# Side-chain replacements at an antibody interface with RidA

The target was the enamine deaminase RidA, of the YjgF/YER057c/UK114 family.

Target sequence: MRAIVPPGMENFPAQSGYSPGMICNGFLFMAGQLGRDAQMNVIADPEAQFARAFENVGRILTEAGCAVRDIVDLTTFHVGLQSHIGLFKQVRDRFMQGHQPPWTAIGIVELSRPGLLVEIKATARLPVA

Starting antibody Fv, with heavy (HC) and light (LC) chains each numbered sequentially: VH: QVELVQSGAEVKKPGESLKISCKGSGYSFRDDYIGWVRQAPGKGLEWMGEIDFDDGKTEYSPSFQGQVTISADKSISTAYLQWSSLKASDTAMYYCARIWFWLGYIAYWGQGTLVTVSS VL: DIALTQPASVSGSPGQSITISCTGTSSDVGRYFEVSWYQQHPGKAPKLMIYENSTRDSGVSNRFSGSKSGNTASLTISGLQAEDEADYYCSSYSFLSKVMVFGGGTKLTVL

Structure prediction before any mutation:
Amino acid sequence: MRAIVPPGMENFPAQSGYSPGMICNGFLFMAGQLGRDAQMNVIADPEAQFARAFENVGRILTEAGCAVRDIVDLTTFHVGLQSHIGLFKQVRDRFMQGHQPPWTAIGIVELSRPGLLVEIKATARLPVA
Amino acid sequence: QVELVQSGAEVKKPGESLKISCKGSGYSFRDDYIGWVRQAPGKGLEWMGEIDFDDGKTEYSPSFQGQVTISADKSISTAYLQWSSLKASDTAMYYCARIWFWLGYIAYWGQGTLVTVSS
Amino acid sequence: DIALTQPASVSGSPGQSITISCTGTSSDVGRYFEVSWYQQHPGKAPKLMIYENSTRDSGVSNRFSGSKSGNTASLTISGLQAEDEADYYCSSYSFLSKVMVFGGGTKLTVL
Repeated sequence: MRAIVPPGMENFPAQSGYSPGMICNGFLFMAGQLGRDAQMNVIADPEAQFARAFENVGRILTEAGCAVRDIVDLTTFHVGLQSHIGLFKQVRDRFMQGHQPPWTAIGIVELSRPGLLVEIKATARLPVA
Repeated sequence: QVELVQSGAEVKKPGESLKISCKGSGYSFRDDYIGWVRQAPGKGLEWMGEIDFDDGKTEYSPSFQGQVTISADKSISTAYLQWSSLKASDTAMYYCARIWFWLGYIAYWGQGTLVTVSS
Repeated sequence: DIALTQPASVSGSPGQSITISCTGTSSDVGRYFEVSWYQQHPGKAPKLMIYENSTRDSGVSNRFSGSKSGNTASLTISGLQAEDEADYYCSSYSFLSKVMVFGGGTKLTVL
């Protein structure tokens, strides 16, 4: 097993008690990603928040040597799902660039901090040589 | 040791064609793009557009749509910027840049290619 | 319609702190939330200093700091030194628009 800690997330294991990613048996398991900047500020604008959550997934992918097209499962947790799902799908589609992983979207009561609207849980395969 | 190496300076006349290159080396990132940035003498930086090395898709800044052609040859890790008919106003420094399409900044810049167009 | 506005020039004396502003239009701030800053010395390629509003690139002195409030990003250089004399550009990029926007640039003069 190998932990994946991209630039900008170096303190997460020590300060928050989890690894951003973990490689095991040819898969990259990623912690749920939020629309927060590197200083842990919640991004207020919904479109920008969704984009940042996906960008944070991308940072973990790149550190592990993976690409967006290597995502094999996508689960997203939403505060106010029905209010934001249309906008979220637009942001998802831009990030995925035509890649269509299995997707589950779930409405929830709240996330870890006020103003958070989405948490993105993704799993990727490692590229085969 | 990512490195972007651009072709050498060019001196051209109006109406001539030109193709300049940007070769990447050191290691390869997935989901990476090569973008082009123009800087006219004494002026600021202008984004021209980008190309995805994996599928050859391009995106142009509106100001440069139809003015230049961005292309790539994946087999030699090289991106190109091409004019069919140069104008004096194309005199500028041209930088290539390497980004991931989802990343909001440029970590790697080429050294620049000076293009001078004069009669 | 998408623009980042910087002052044309700023100046300071060695040891002073200076701040360079970068303001987007209110309609574009959410799309271009990720502001980065580049330093360019004459005849050289730009160098990344700050990304994601406030994160310093590897090897960049802690004299450089970035922040963002509302639709205005700021680059602050403390303990100004002669080698800080350069042009500084802010930029924003998002995979939503796939267009990188640069500010007009700010010339920093160290007196």

All structures and effects described here were predicted by a model, and none was tested experimentally.

## The third loops and neighbouring positions

The first mutant, HC Tyr33Glu with LC Leu96Gln, was strongly disfavored by the calculation relative to the starting design. The tyrosine had hydrogen-bonded to target Gln97, while the leucine had rested against target Glu47, Ala51, Val91 and Arg94, its backbone bonding to that arginine. A polar amide may have suited this partly nonpolar patch poorly, but no reliable binding geometry emerged to confirm it.

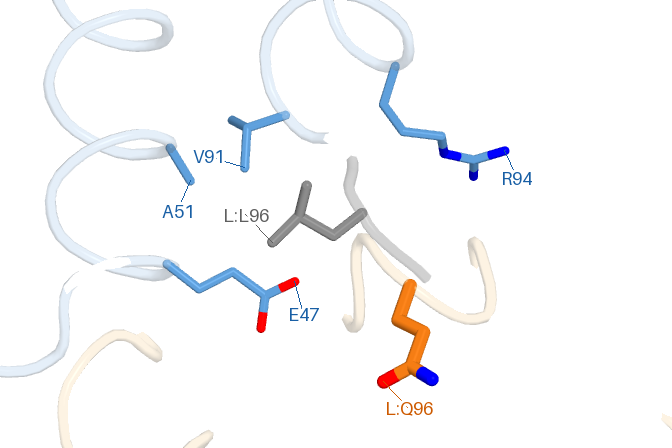
LC Leu96Gln with target Glu47, Ala51, Val91 and Arg94, showing the old side chain in gray, the new in orange and the target residues in blue. Dashes in these pictures mark polar contacts in a single prediction; some don't hold up in repeat predictions, and the text doesn't count them.

LC Phe95Val with LC Ser97Gly was predicted to be very harmful. The binder's phenylalanine had lain against target Ala51, Phe54, Glu55, Val91, Arg94 and Phe95, whereas the serine only grazed Arg94. The mutant could not be placed with confidence, plausibly because valine was too small for that surface, although glycine may also have loosened the loop.

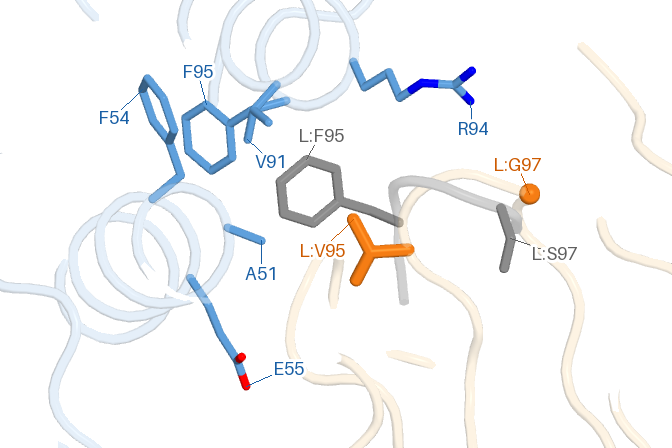
LC Phe95Val and Ser97Gly with target Ala51, Phe54, Glu55, Val91, Arg94 and Phe95.

Combining LC Glu52Gln with LC Phe95Glu had a large negative predicted effect. The first replacement removed the charge that had paired with target Arg59. The second put a carboxylate where the aromatic ring had met hydrophobic side chains and target Glu55. Either could explain why the model found no dependable arrangement.

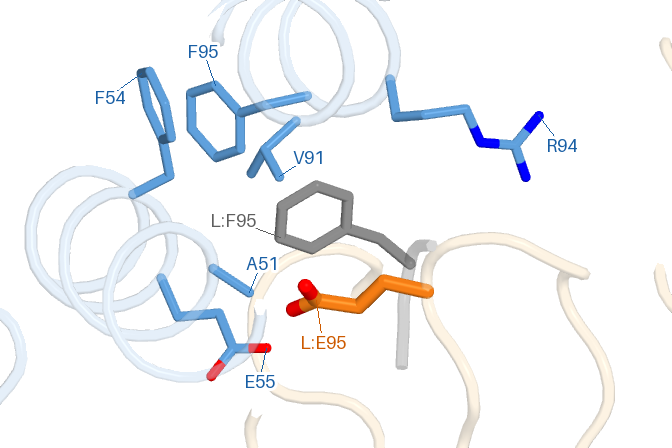
LC Phe95Glu with target Ala51, Phe54, Glu55, Val91, Arg94 and Phe95.

The modelled interface deteriorated sharply with HC Phe101Val and HC Trp102His. The phenylalanine had contacted target Val68, Phe95 and Gln97, and the tryptophan had covered target Glu55, Gly58 and Phe95. Shrinking both probably sacrificed nonpolar surface, though the mutant's placement was too uncertain to interpret.

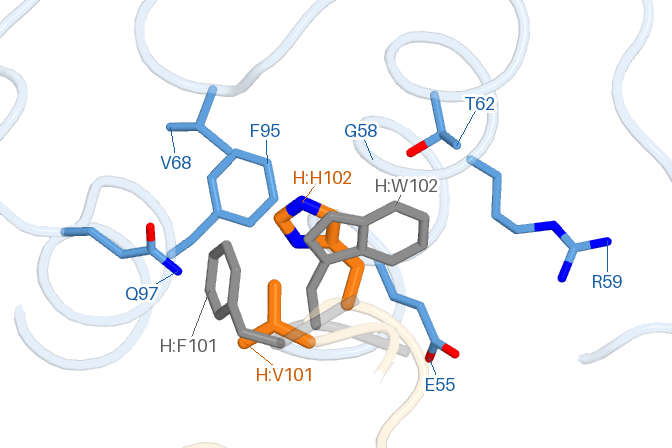
HC Phe101Val and Trp102His with target residues including Glu55, Gly58, Val68, Phe95 and Gln97.

HC Phe101Leu with HC Leu103Gln was strongly favored, and this mutant displaced the starting design as the running best. Leu101 kept no steady contact, but Gln103 settled against target Arg59, which the old leucine had only brushed. HC Trp102 gained a hydrogen bond to target Thr62, and LC Tyr32 reached target Ile43 and Arg52. In exchange, HC Asp31 lost its bonds to target Val68 and Arg69, and HC Trp100 left Thr62. The heavy-chain loop apparently reseated itself, although neither replacement could be credited alone.

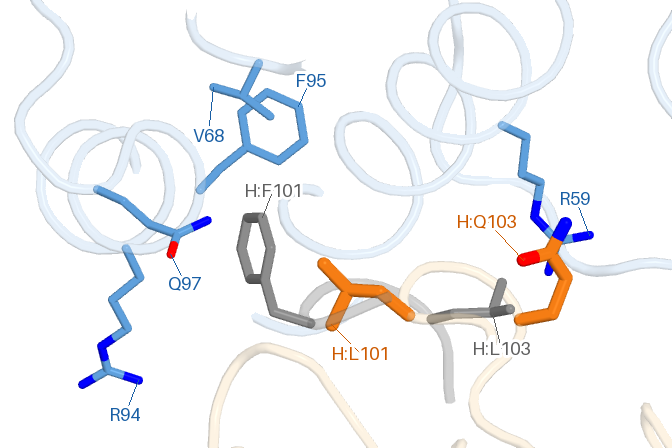
HC Phe101Leu and Leu103Gln with target Arg59, Val68, Arg94, Phe95 and Gln97.

## The polar rim

HC Arg30Thr with HC Asp31Gln was predicted to destabilize the complex. Arg30 had formed a salt bridge with target Asp70 and touched Pro127, despite lying near the like-charged Arg69, and Asp31 had hydrogen-bonded to target Thr62. The threonine made no lasting contact, and the glutamine merely skimmed the surface. HC Asp54 and LC Tyr32 also lost contacts, suggesting that the disturbance spread.

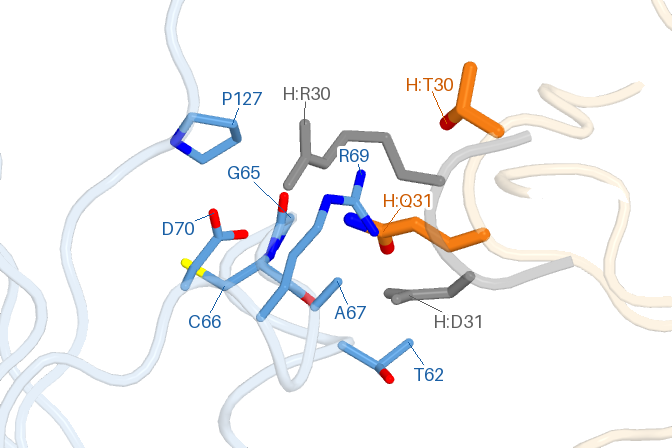
HC Arg30Thr and Asp31Gln with target residues including Thr62, Arg69, Asp70 and Pro127.

The single replacement LC Lys98Tyr was predicted to be helpful and was carried forward. Lysine had offered a hydrogen bond to target Gln97. Tyrosine preserved that link, added one to the backbone of target Arg94 and lay against both residues. Elsewhere, HC Glu59 bonded to target Gln97 and HC Arg30 met Gly65, while LC Tyr32 released target Arg52. A ring bearing a hydroxyl seemed well suited to this edge because it could pack and hydrogen-bond at once.

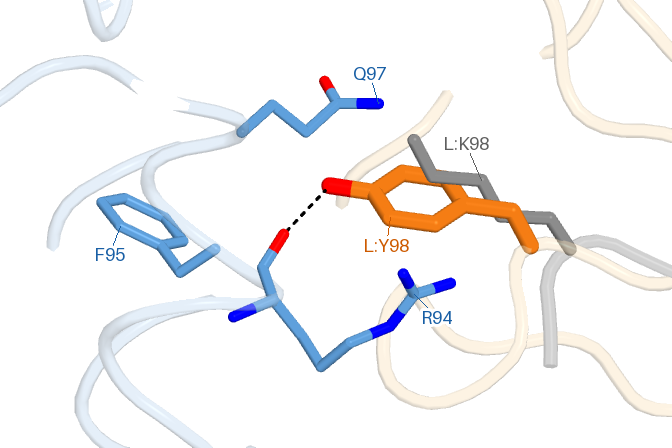
LC Lys98Tyr with target Arg94, Phe95 and Gln97.

## The helical face and its margins

For HC Trp102Phe alone, the predicted effect was negative. Phenylalanine still covered target Glu55, Gly58, Val68 and Phe95, and its backbone bonded to Arg59. However, it lost the tryptophan's packing against Arg59 and its hydrogen bonds to target Thr62 and the Gly58 backbone. Aromatic character thus appeared insufficient without the larger indole and its NH donor.

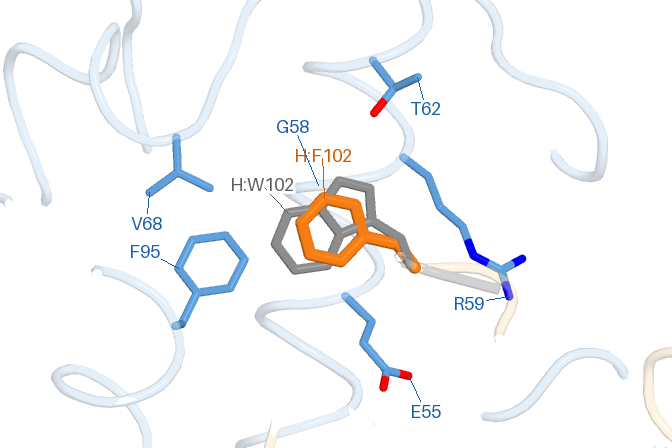
HC Trp102Phe with target Glu55, Gly58, Arg59, Thr62, Val68 and Phe95.

The calculation heavily disfavored HC Arg30Asp with LC Leu96Met, returning no trustworthy structure. The charge reversal replaced the salt-bridge partner of target Asp70 with another acid. Methionine remained hydrophobic, but its flexible, unbranched chain may have fitted target Glu47, Ala51 and Val91 less snugly than leucine.

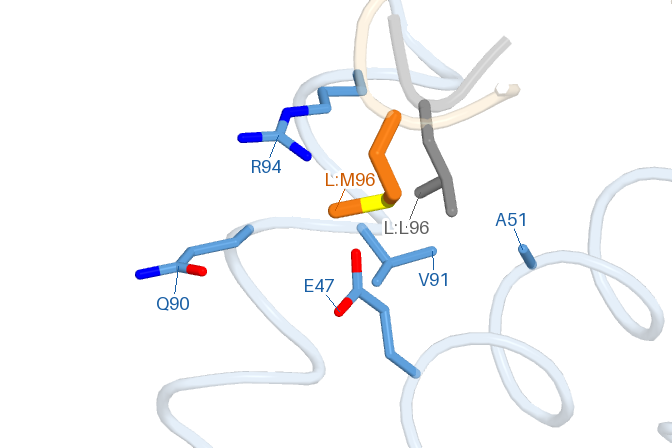
LC Leu96Met with target Glu47, Ala51, Gln90, Val91 and Arg94.

Paired instead with HC Lys57Gln, HC Arg30Asp was predicted to be harmful. Aspartate kept none of the arginine's contacts with target Gly65, Asp70 and Pro127, and glutamine leaned on target Gln97 without the lysine's hydrogen bond to its backbone. The smaller penalty suggested that LC Leu96Met had contributed substantially to the preceding result, though neither mutant isolated it.

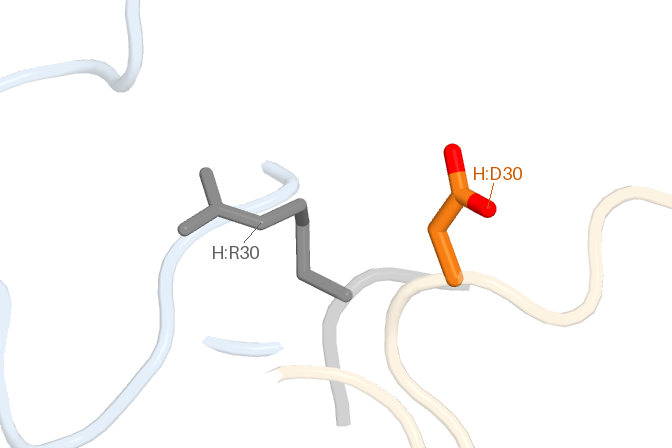
Close-up of HC Arg30Asp.

With HC Tyr33Phe and the reversion HC Gln103Leu, the modelled interface deteriorated. Local contacts gave little explanation: either ring only grazed target Gln97, and leucine rested on target Arg59 as glutamine had. LC Tyr98 did lose its hydrogen bond to Gln97, so the cost may have been indirect.

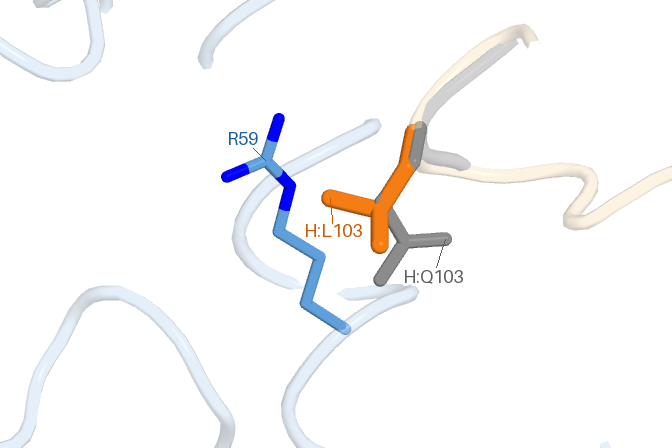
HC Gln103Leu with target Arg59.

HC Trp102His with LC Leu96Arg was predicted to destabilize the complex severely. No credible geometry remained to inspect. Histidine probably could not span the tryptophan's footprint around target Gly58, Thr62 and Phe95, while arginine brought bulk and charge to the leucine's site beside target Ala51 and Val91.

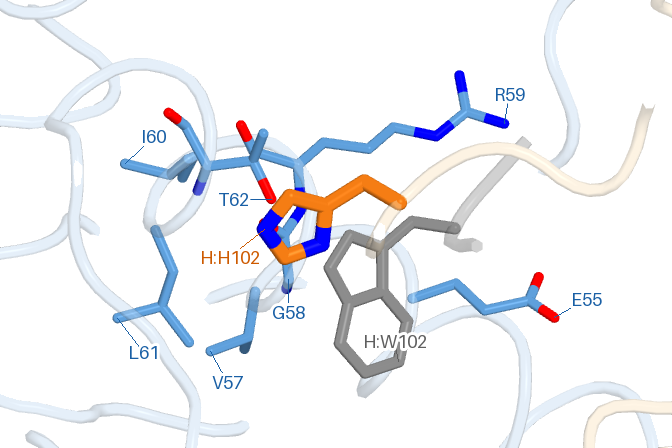
HC Trp102His with target residues including Glu55, Gly58, Arg59 and Thr62.

## The second heavy-chain loop and its surroundings

HC Tyr33Asn with HC Trp100Arg was favored by the calculation and became the running best. Tyrosine had scarcely reached target Gln97, the tryptophan had no persistent contact, and neither new residue engaged the target steadily. The gains appeared at HC Asp52 and Asp55, which formed salt bridges with target Arg69. Removing aromatic bulk may have let this acidic loop approach, but the separate contributions were unresolved.

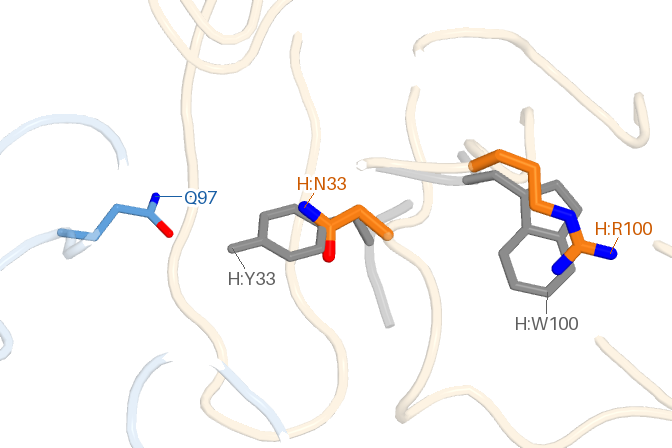
HC Tyr33Asn and Trp100Arg with target Gln97.

HC Glu59Trp with LC Phe95Met had a negative predicted effect. Tryptophan rested on target Gln97 but gave up the glutamate's hydrogen bond there and its salt bridge to target Arg94. Methionine reached only target Glu55 and Phe95, a fraction of the ring's former footprint. HC Trp102 gained a backbone bond to target Arg59, which apparently could not offset these losses, the breaking of the new Arg69 bridges and the loss of LC Tyr98 packing against Arg94.

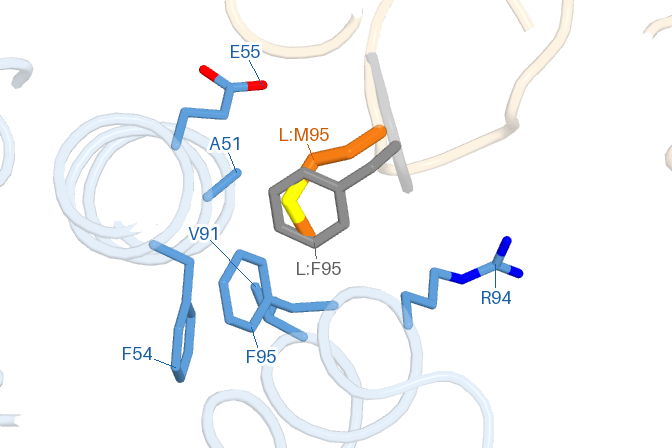
LC Phe95Met with target Ala51, Phe54, Glu55, Val91, Arg94 and Phe95.

HC Asp54Tyr with LC Leu96Asn was predicted to be highly harmful, and the binder's position became uncertain. Tyrosine removed a charge that had paired with target Arg69, while asparagine offered a short, polar side chain to target Ala51 and Val91. Both were plausible causes.

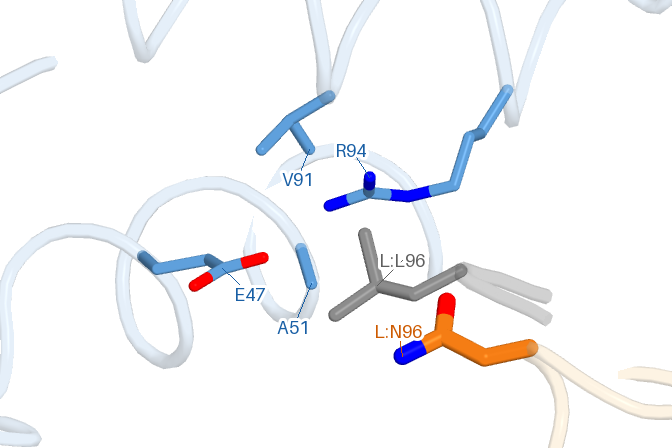
LC Leu96Asn with target Glu47, Ala51, Val91 and Arg94.

## The interface as a whole

The best design overall carried HC Tyr33Asn, Trp100Arg, Phe101Leu and Leu103Gln together with LC Lys98Tyr. The calculation strongly favored it over the start and modelled its interface with confidence.

Final sequence: VH: QVELVQSGAEVKKPGESLKISCKGSGYSFRDDNIGWVRQAPGKGLEWMGEIDFDDGKTEYSPSFQGQVTISADKSISTAYLQWSSLKASDTAMYYCARIRLWQGYIAYWGQGTLVTVSS VL: DIALTQPASVSGSPGQSITISCTGTSSDVGRYFEVSWYQQHPGKAPKLMIYENSTRDSGVSNRFSGSKSGNTASLTISGLQAEDEADYYCSSYSFLSYVMVFGGGTKLTVL

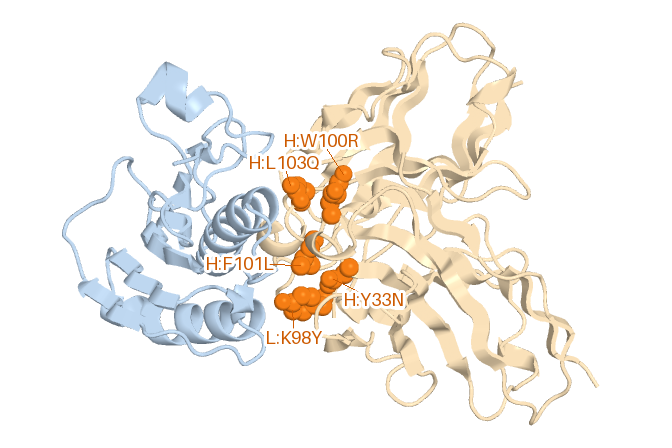
The final complex, with the target in pale blue, the binder in pale orange and side chains differing from the start as orange spheres.

The predictions favored a nonpolar core against the target's helices: tryptophan at HC 102 for packing and hydrogen bonding, phenylalanine at LC 95 for broad coverage, and leucine at LC 96. Beside this core they favored tyrosine at LC 98, facing target Arg94 and Gln97, and the combination of HC Leu101 and Gln103. Only the preferences at HC 102 and LC 98 rested on single replacements.

Around the edge, the predictions favored complementary charges: HC Asp52, Asp54 and Asp55 for target Arg69, HC Glu59 for target Arg94, LC Glu34 and Glu52 for target Arg52 and Arg59, and HC Arg30 for target Asp70. Large aromatics appeared dispensable at HC 33 and 100, where they had come to make little contact. The changes to avoid, by these predictions, were shrinking the aromatics at HC 102 and LC 95, exchanging LC Leu96 even for methionine, and removing the charges behind this rim of salt bridges.